The starting design was a 117-residue nanobody directed at glutamate-ammonia-ligase adenylyltransferase from Thalassolituus, or possibly one domain of it. It sat along a helix of the target and reached across to a neighbouring strand and loop.

Target sequence: MDKFTRNYLIVLSSLLLIGLVWYFYESPEVAKLNSALSNNAEVAAYPYRFRVFKVENGVATMGTPRSPAFAASQALVLLFPELKGVPVGAPEMFAAQQRMAEIQSKAGSIVMGFDAVSSVKWQLDEGWLRSNGVNPELL

Starting nanobody: QVQLVESGGGLVQAGGSLRLSCAASGINFRLVTMAWYRQDPGKQRALVARITSIGIIKYDDSVKGRFTISRDNAKNTVHLQMNSLKPEDTAVYYCNAQDFYPDENYWGQGTQVTVSS

Backbone model:
């Protein structure tokens, strides 16, 4: 391989690496908040990773697996396959909904403990839905 | 139906104290963030104090060391102990509950606090 071809490949590889770094970039502020969530044993152990997507003007946007368009019971079946076929009114479904609410409340509280965060906004995690075979455009 | 009912407002001389209370019903109180806001005429409501479900507290700088927020999950109540009151503390004070499913804010009717010089 001649010197020109090698130098061209080095430049292309460097541009690809820069692009990958930029694509995966997470601001230091967001990284700090998500580290705090990962350091809480209960939040970290929960199958859905509650995390901060962005912080803008003191508002932290956080992901949630549920919304008015995608009910908690539907999300729970994706997170806990043993709940498939369990009625919404069943004790084990109700207990699972309460546990999700407890973990989500704790995650929001941890994030609101930081000076940079004045409030939390909850947003349906469309990327998580797609990774579980749910098309969020069809909701 | 969610209800927030404030009490404890009134007229007090400068240097005095008041204790505001807010009784909540129709929400899962232990999981929501509770707060006190104040509203001056012609202005937006401003945060005075906030307490999260796990007990993390924030105060507006103007009230630090004078006001204390607390919550009683057994009675579904939040309190604001207001000490060393100043005439500039005069406002309508609102109890607030922030829920997350759906992402909603609930408000009480407000209670007037008036501090005379």

Residues are numbered sequentially along each chain, not by an antibody scheme. In CDR1, Leu31 lay against the target's helix and Arg30 formed a salt bridge with the target's Glu102. CDR2 covered the helix from Ser105 to Gly113. In CDR3, Phe100 and Asp103 met the target's Trp122, while Tyr101 reached its Arg66 loop.

All structures and binding effects here were computed from models, not measured. Each design added mutations to the best one so far, called the reference.

## Design 1: Ile54Ala/Tyr101His

Consider Ile54Ala/Tyr101His: predicted affinity fell below that of the start. In CDR2, Ile54 had rested against the target's Lys106 and Ser109, whereas the shorter alanine only grazed Ser109. His101 kept the tyrosine's loop contacts and added the target's Pro68, but the binder's Asp103 lost its hydrogen bond to Trp122. Reduced cover on the helix may have contributed.

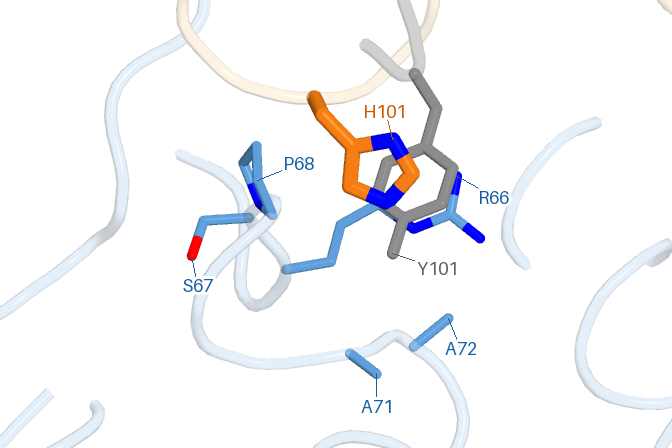
Tyr101His beside the target's Arg66, Ser67 and Pro68, with the old side chain gray, the new one orange and target residues blue. Only one of the repeated predictions is pictured each time, with dashes for its possible hydrogen bonds; the text goes by what most predictions agree on, which may be fewer bonds.

## Design 2: Leu31Tyr/Arg50Tyr/Asp103Tyr

With Leu31Tyr/Arg50Tyr/Asp103Tyr, modelled binding got much worse. Tyr31 preserved the leucine's contacts, but Tyr50 in CDR2 gave up a hydrogen bond to the target's Ser118 backbone, and Tyr103 gave up the one to Trp122. The binder's Arg30 salt bridge also disappeared. The added rings apparently did not repay these polar losses.

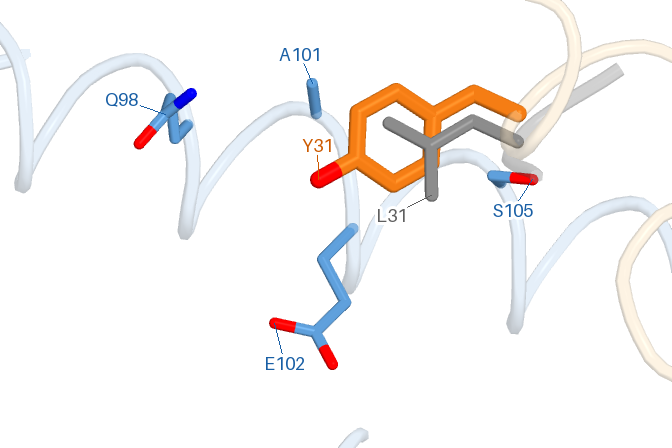
Leu31Tyr near the target's Ala101, Glu102 and Ser105.

## Design 3: Ile54Gln/Lys58Tyr/Asp103Tyr

Ile54Gln/Lys58Tyr/Asp103Tyr brought a large predicted loss. The model could not place this binder reliably, so there were no new contacts to read. Besides Ile54 and Asp103, it had replaced a CDR2 lysine that only skimmed the target's Asp115 and Val117.

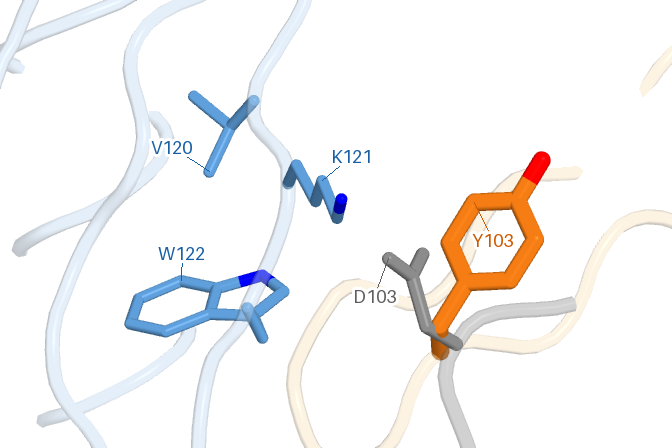
Asp103Tyr, laid onto the reference's pose, by the target's Val120, Lys121 and Trp122.

## Design 4: Ile56Thr/Gln98Leu/Phe100His

Next came Ile56Thr/Gln98Leu/Phe100His, a tighter binder by prediction and the new reference. Thr56 stayed against the target's Gly113. In CDR3, Leu98 traded glutamine's hydrogen bond to the target's Val120 backbone for nonpolar contact with Met112.

His100 sat among the target's Ser105, Gly108, Val120 and Trp122, hydrogen bonding to Trp122 and, through its backbone, to Gln104. Histidine offers a flat ring like phenylalanine's plus polar nitrogens, which may suit this partly polar site, though the three mutations share the credit.

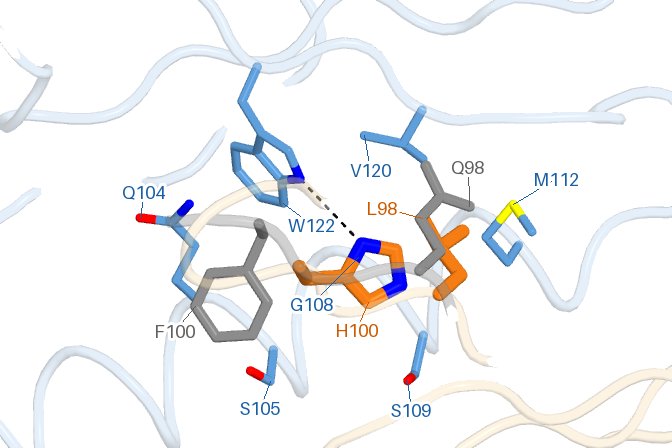
Phe100His and Gln98Leu among the target's Gln104, Ser105, Met112, Val120 and Trp122.

## Design 5: Asn28Ser/Leu31Ala/Pro102Leu

Take Asn28Ser/Leu31Ala/Pro102Leu: computed affinity dropped sharply. Leu31 had covered the target's Ala101, Glu102 and Ser105, while alanine just brushed Ser105. The other two positions lost contacts that were already faint. A smaller CDR1 footprint is a plausible cause, and removing proline may also have loosened CDR3.

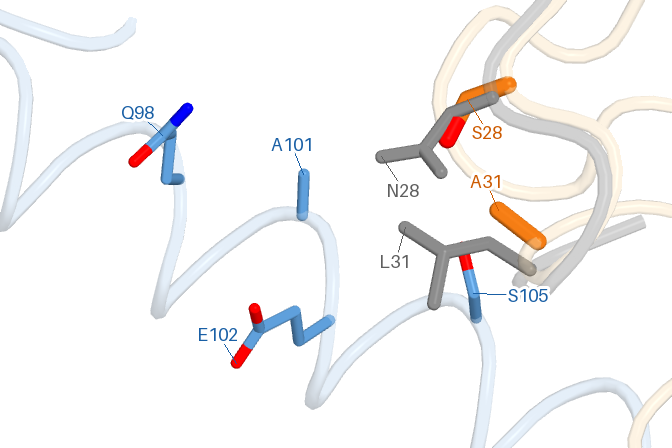
Leu31Ala and Asn28Ser facing the target's Gln98, Ala101, Glu102 and Ser105.

## Design 6: Arg50Asn/Ile54Met/Asp103Gly

When it came to Arg50Asn/Ile54Met/Asp103Gly, predicted binding stayed about where it was, and the reference stood. Asn50 lost arginine's hydrogen bonds to the target backbone, Met54 retained only the target's Ser109, and Gly103 scarcely reached Trp122. However, the binder's Lys58 moved from the backbone of the target's Asp115 to that of Met112, Phe114 and Val117. Backbone carbonyls suit a positive side chain, so lysine may have stood in for arginine.

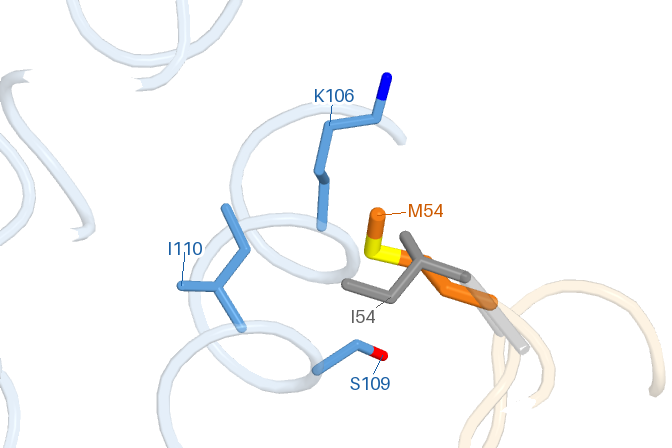
Ile54Met by the target's Lys106, Ser109 and Ile110.

## Design 7: Thr52Pro/Leu98Asp/Tyr101Ser

For Thr52Pro/Leu98Asp/Tyr101Ser, the computed consequence was a large loss, with the binder in a different pose. Pro52 in CDR2 and Asp98 both left the target's Met112, although the aspartate hydrogen bonded to Trp122. Ser101 made only glancing contacts where tyrosine had spanned the target's Arg66, Met100, Ala101 and Gln104. Shedding so much nonpolar surface probably unseated the binder.

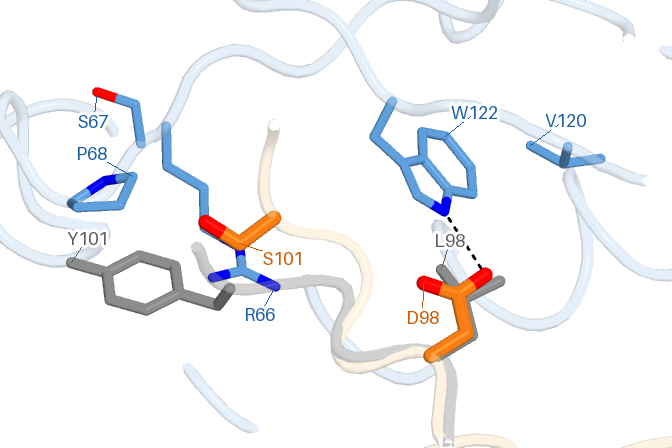
Tyr101Ser and Leu98Asp near the target's Arg66, Ser67 and Trp122, with the reference laid onto the new pose.

## Design 8: Ile54Asn/Lys58Ser

The Ile54Asn/Lys58Ser design was expected to bind far more weakly, and no dependable pose emerged. In the reference, Ile54 lay across the target's Lys106, Ser109 and Ile110, and Lys58 bonded to the Asp115 backbone. Asparagine is more polar and serine has neither lysine's reach nor its charge, so either could have mattered.

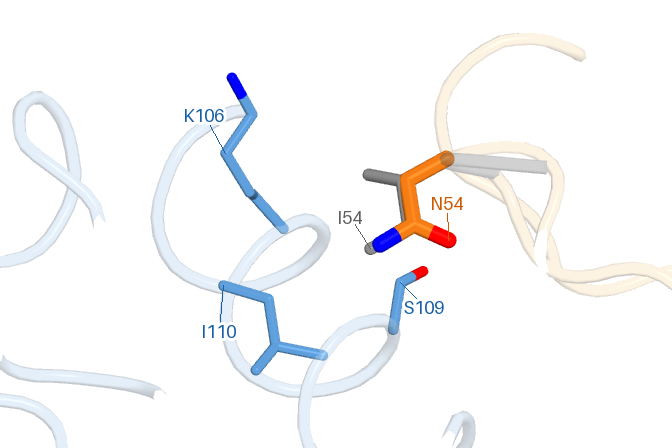
Ile54Asn, laid onto the reference's pose, beside the target's Lys106, Ser109 and Ile110.

## Design 9: Thr33Arg/His100Tyr

Consider Thr33Arg/His100Tyr, which lowered predicted affinity greatly. In CDR1, Arg33 made fuller contact with the target's Met112 than threonine had. Tyr100, however, left histidine's site by the target's Gly108, Val120 and Trp122 and lay toward Arg66 and Ala101. The pose shifted and CDR2 lost helix contacts, suggesting that the larger side chains did not fit together here.

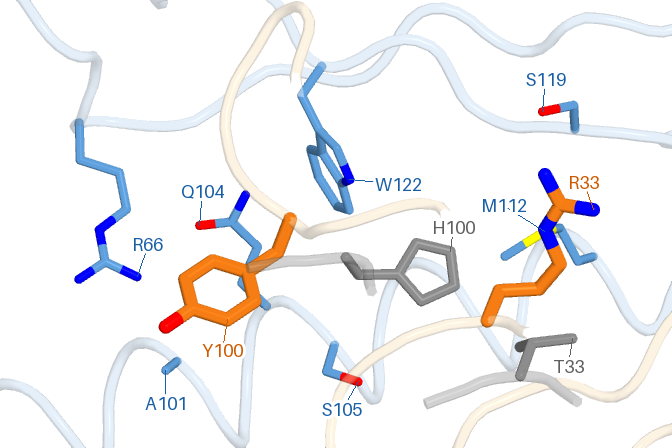
His100Tyr and Thr33Arg with the target's Arg66, Ala101, Gln104, Met112 and Trp122.

## Design 10: Pro102Tyr/Glu104Arg

With Pro102Tyr/Glu104Arg in CDR3, modelled binding got better, and this became the reference. Their own contacts do not explain it: Tyr102, like proline, only brushed the target's Arg66, and position 104 had no lasting contact before or after. The effect may have been indirect, since the binder's Tyr101 gained hydrogen bonds to Arg66 and His100 now bonded to Trp122 through its backbone instead.

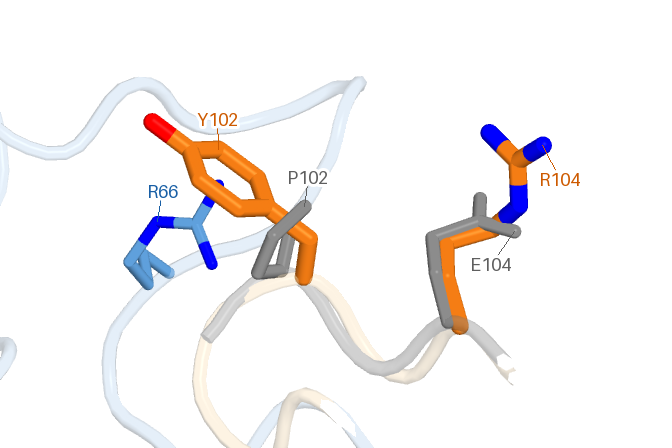
Pro102Tyr and Glu104Arg with the target's Arg66.

## Design 11: Asn28Tyr/Asp103Asn

The predicted result of Asn28Tyr/Asp103Asn was a loss. Tyr28 in CDR1 turned a faint contact with the target's Gln98 into a close, hydrogen-bonded one. Asn103 stayed against the target's Trp122 but lost the bond to its backbone, perhaps because an amide is a weaker acceptor than a carboxylate. Design 6 had lost that bond without net cost, so the explanation is incomplete.

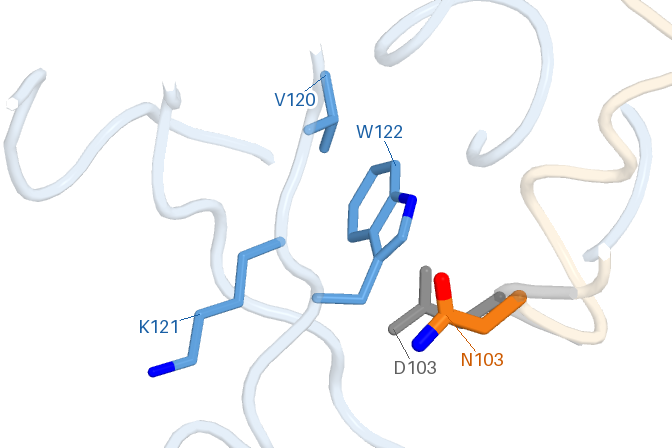
Asp103Asn next to the target's Val120, Lys121 and Trp122.

## Design 12: Asn28Leu/Leu31Ile

Next was Asn28Leu/Leu31Ile, computed to bind about as tightly as the reference, which stayed. Leu28 settled against the target's Gln98, and Ile31 kept leucine's contacts with Ala101 and Glu102 while adding Ser105. These gains may have been offset as the binder's Lys58 and Asp103 lost their bonds to the target backbone.

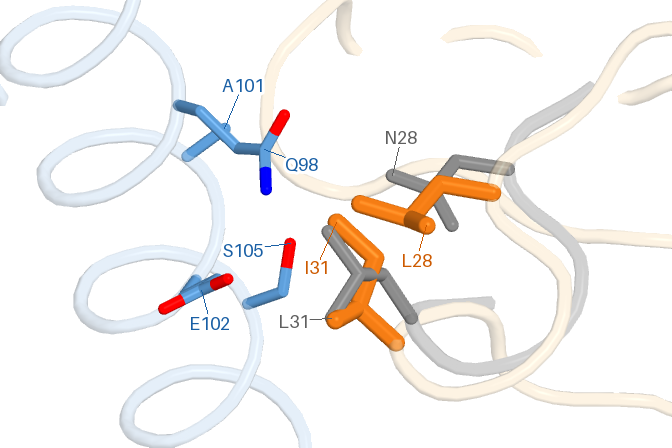
Leu31Ile and Asn28Leu along the target's Gln98, Ala101, Glu102 and Ser105.

## Design 13: Thr33Asp/Tyr101Trp

Take Thr33Asp/Tyr101Trp: predicted affinity rose, making it the new reference. Threonine had hardly reached the target's Ser109, whereas Asp33 hydrogen bonded to it, a natural pairing of carboxylate and hydroxyl.

Trp101 lost tyrosine's side-chain bond to the target's Arg66 but kept the backbone one. Its broader ring still covered Arg66, Met100, Ala101 and Gln104, and also reached Ala72. The binder's Lys58 again took over backbone bonding from Arg50. Either mutation, or both, could account for the gain.

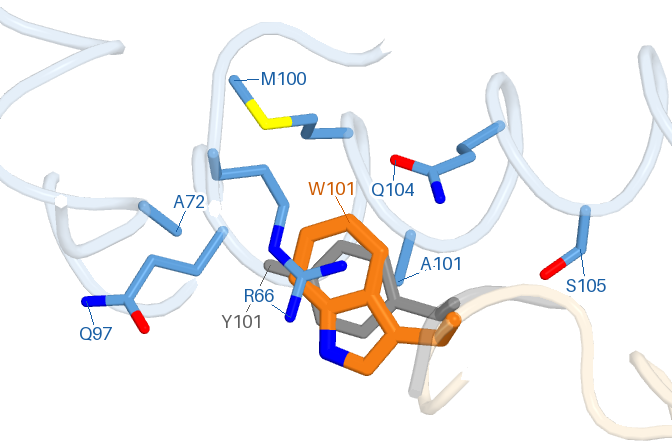
Tyr101Trp among the target's Arg66, Ala72, Met100, Ala101 and Gln104.

## Design 14: Leu31Arg/Leu98Thr

As for Leu31Arg/Leu98Thr, expected binding was essentially unchanged, and neither mutation was kept. Arg31 held only the target's Ser105, giving up Ala101 and Glu102, while Thr98 let go of Met112. Neither leucine seemed indispensable, though the contacts do not show why these losses cost so little.

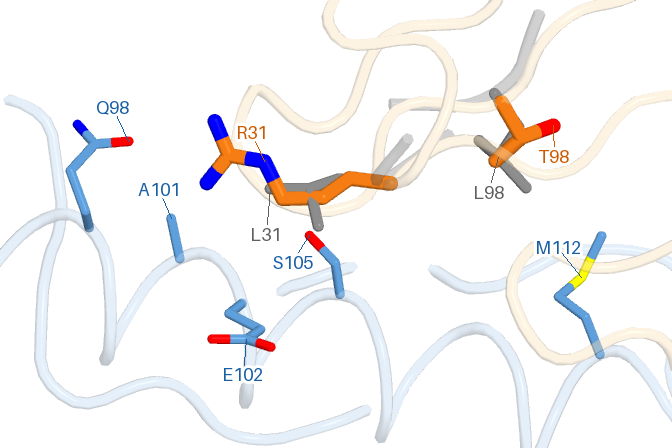
Leu31Arg and Leu98Thr with the target's Ala101, Glu102, Ser105 and Met112.

## Design 15: Leu31Phe/Leu98Phe/Asp103Tyr

Leu31Phe/Leu98Phe/Asp103Tyr produced a large loss in modelled affinity. Phe31 moved from the target's Ser105 toward its Gln98, and Phe98 swapped Met112 for Trp122. Tyr103 kept the Trp122 backbone bond and spread onto the Arg66 loop. The pose shifted, and the binder's Asp33 and Ser53 lost their hydrogen bonds to Ser109, so the extra bulk probably displaced a better fit.

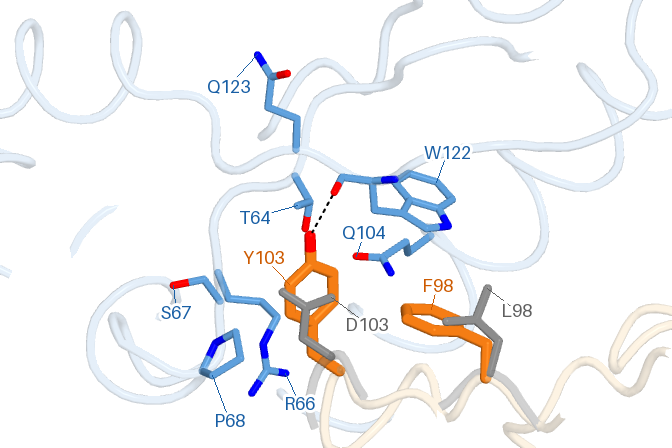
Asp103Tyr and Leu98Phe by the target's Arg66, Pro68 and Trp122, with the reference laid onto the new pose.

## Design 16: Ser53Asp/Ile54Leu/Lys58Glu

The CDR2 variant Ser53Asp/Ile54Leu/Lys58Glu was a far looser binder by prediction, with no trustworthy placement. Ser53 had bonded to the target's Ser109, Ile54 had covered the helix, and Lys58 had bonded to the backbone of Met112, Phe114 and Val117. Glutamate cannot donate hydrogen bonds to carbonyls, making the charge reversal a likely contributor.

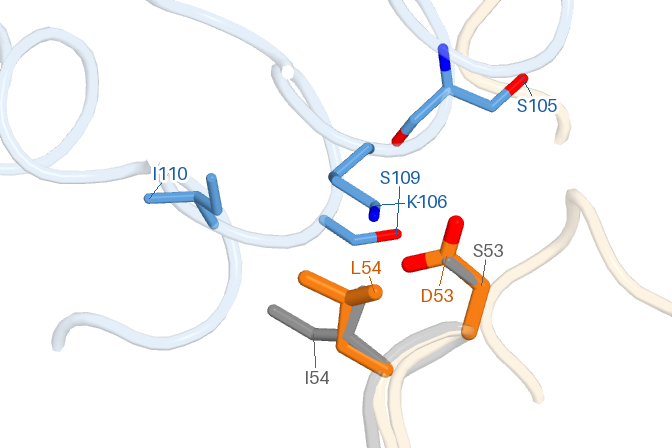
Ile54Leu and Ser53Asp, laid onto the reference's pose, near the target's Ser105, Lys106, Ser109 and Ile110.

## Design 17: Leu31Ile/Trp101Leu

Consider Leu31Ile/Trp101Leu: computed affinity fell steeply. Ile31 retained only the target's Ser105. Leu101 still met the target's Arg66 and Ala101 but lost Ala72, Met100, Gln104 and the backbone bond to Arg66. Since Ile31 had been tolerated in design 12, losing the broad ring was the likelier cause.

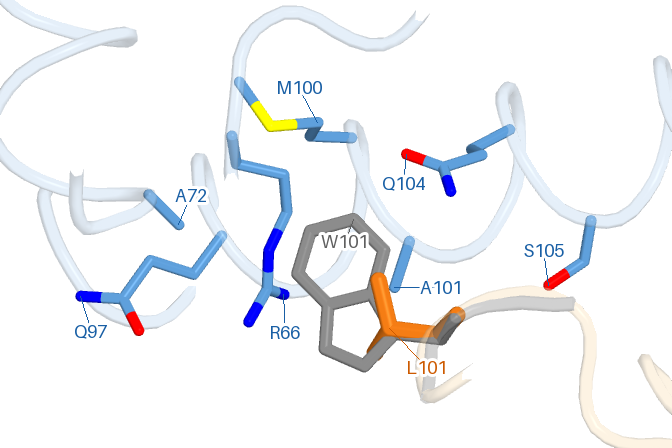
Trp101Leu among the target's Arg66, Ala72, Met100, Ala101 and Gln104.

## Design 18: Asn28Ile/Ser53Asn/Gly55Leu

With Asn28Ile/Ser53Asn/Gly55Leu, predicted binding stayed roughly level, and the reference remained. Asn53 preserved serine's hydrogen bond to the target's Ser109 and added one to the Ser105 backbone, while the binder's Thr52 lost contact with Met112. Neither Ile28 nor Leu55 in CDR2 engaged the target consistently.

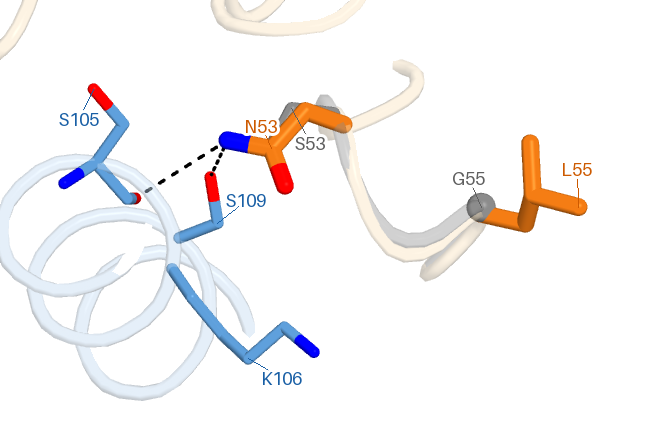
Ser53Asn and Gly55Leu near the target's Ser105, Lys106 and Ser109.

## What this target wants

The best design overall was design 13, carrying Thr33Asp/Ile56Thr/Gln98Leu/Phe100His/Tyr101Trp/Pro102Tyr/Glu104Arg. It was predicted to bind far better than the start, with a confidently modelled interface.

Final nanobody: QVQLVESGGGLVQAGGSLRLSCAASGINFRLVDMAWYRQDPGKQRALVARITSIGTIKYDDSVKGRFTISRDNAKNTVHLQMNSLKPEDTAVYYCNALDHWYDRNYWGQGTQVTVSS

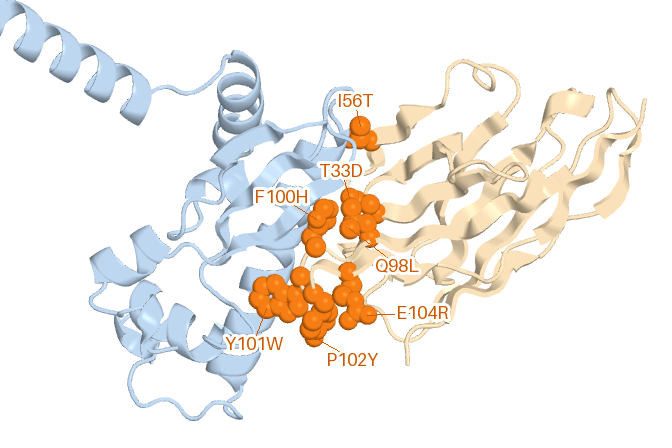
The final complex, with the target pale blue, the binder pale orange and side chains that differ from the start as orange spheres.

Mutations always came in groups, so preferences at single positions are inferences. In CDR3, the predictions favored a broad aromatic ring at 101, bridging the target's Arg66 loop and helix, and a compact, polar histidine at 100 beside the target's Trp122. Asp103 bonded to that tryptophan's backbone, though it could sometimes be spared. Tyr102 and Arg104 helped as a pair, with little direct contact.

Along the helix, the predictions favored small hydrogen-bonding side chains at binder positions 33 and 53 for the target's Ser109, and nonpolar cover from Ile54. Beyond it, they favored a long, positive Lys58 for the backbone of the target's Met112, Phe114 and Val117. Leucine served at binder positions 31 and 98, with some room for substitution.

The predictions disfavored designs that shrank position 101, put tyrosine at 100 or 103, or put alanine or an aromatic ring at 31. Every design that replaced both Ile54 and Lys58 lost a reliable pose. Extra contacts did not help when added bulk came with a shift in how the nanobody sat on the helix.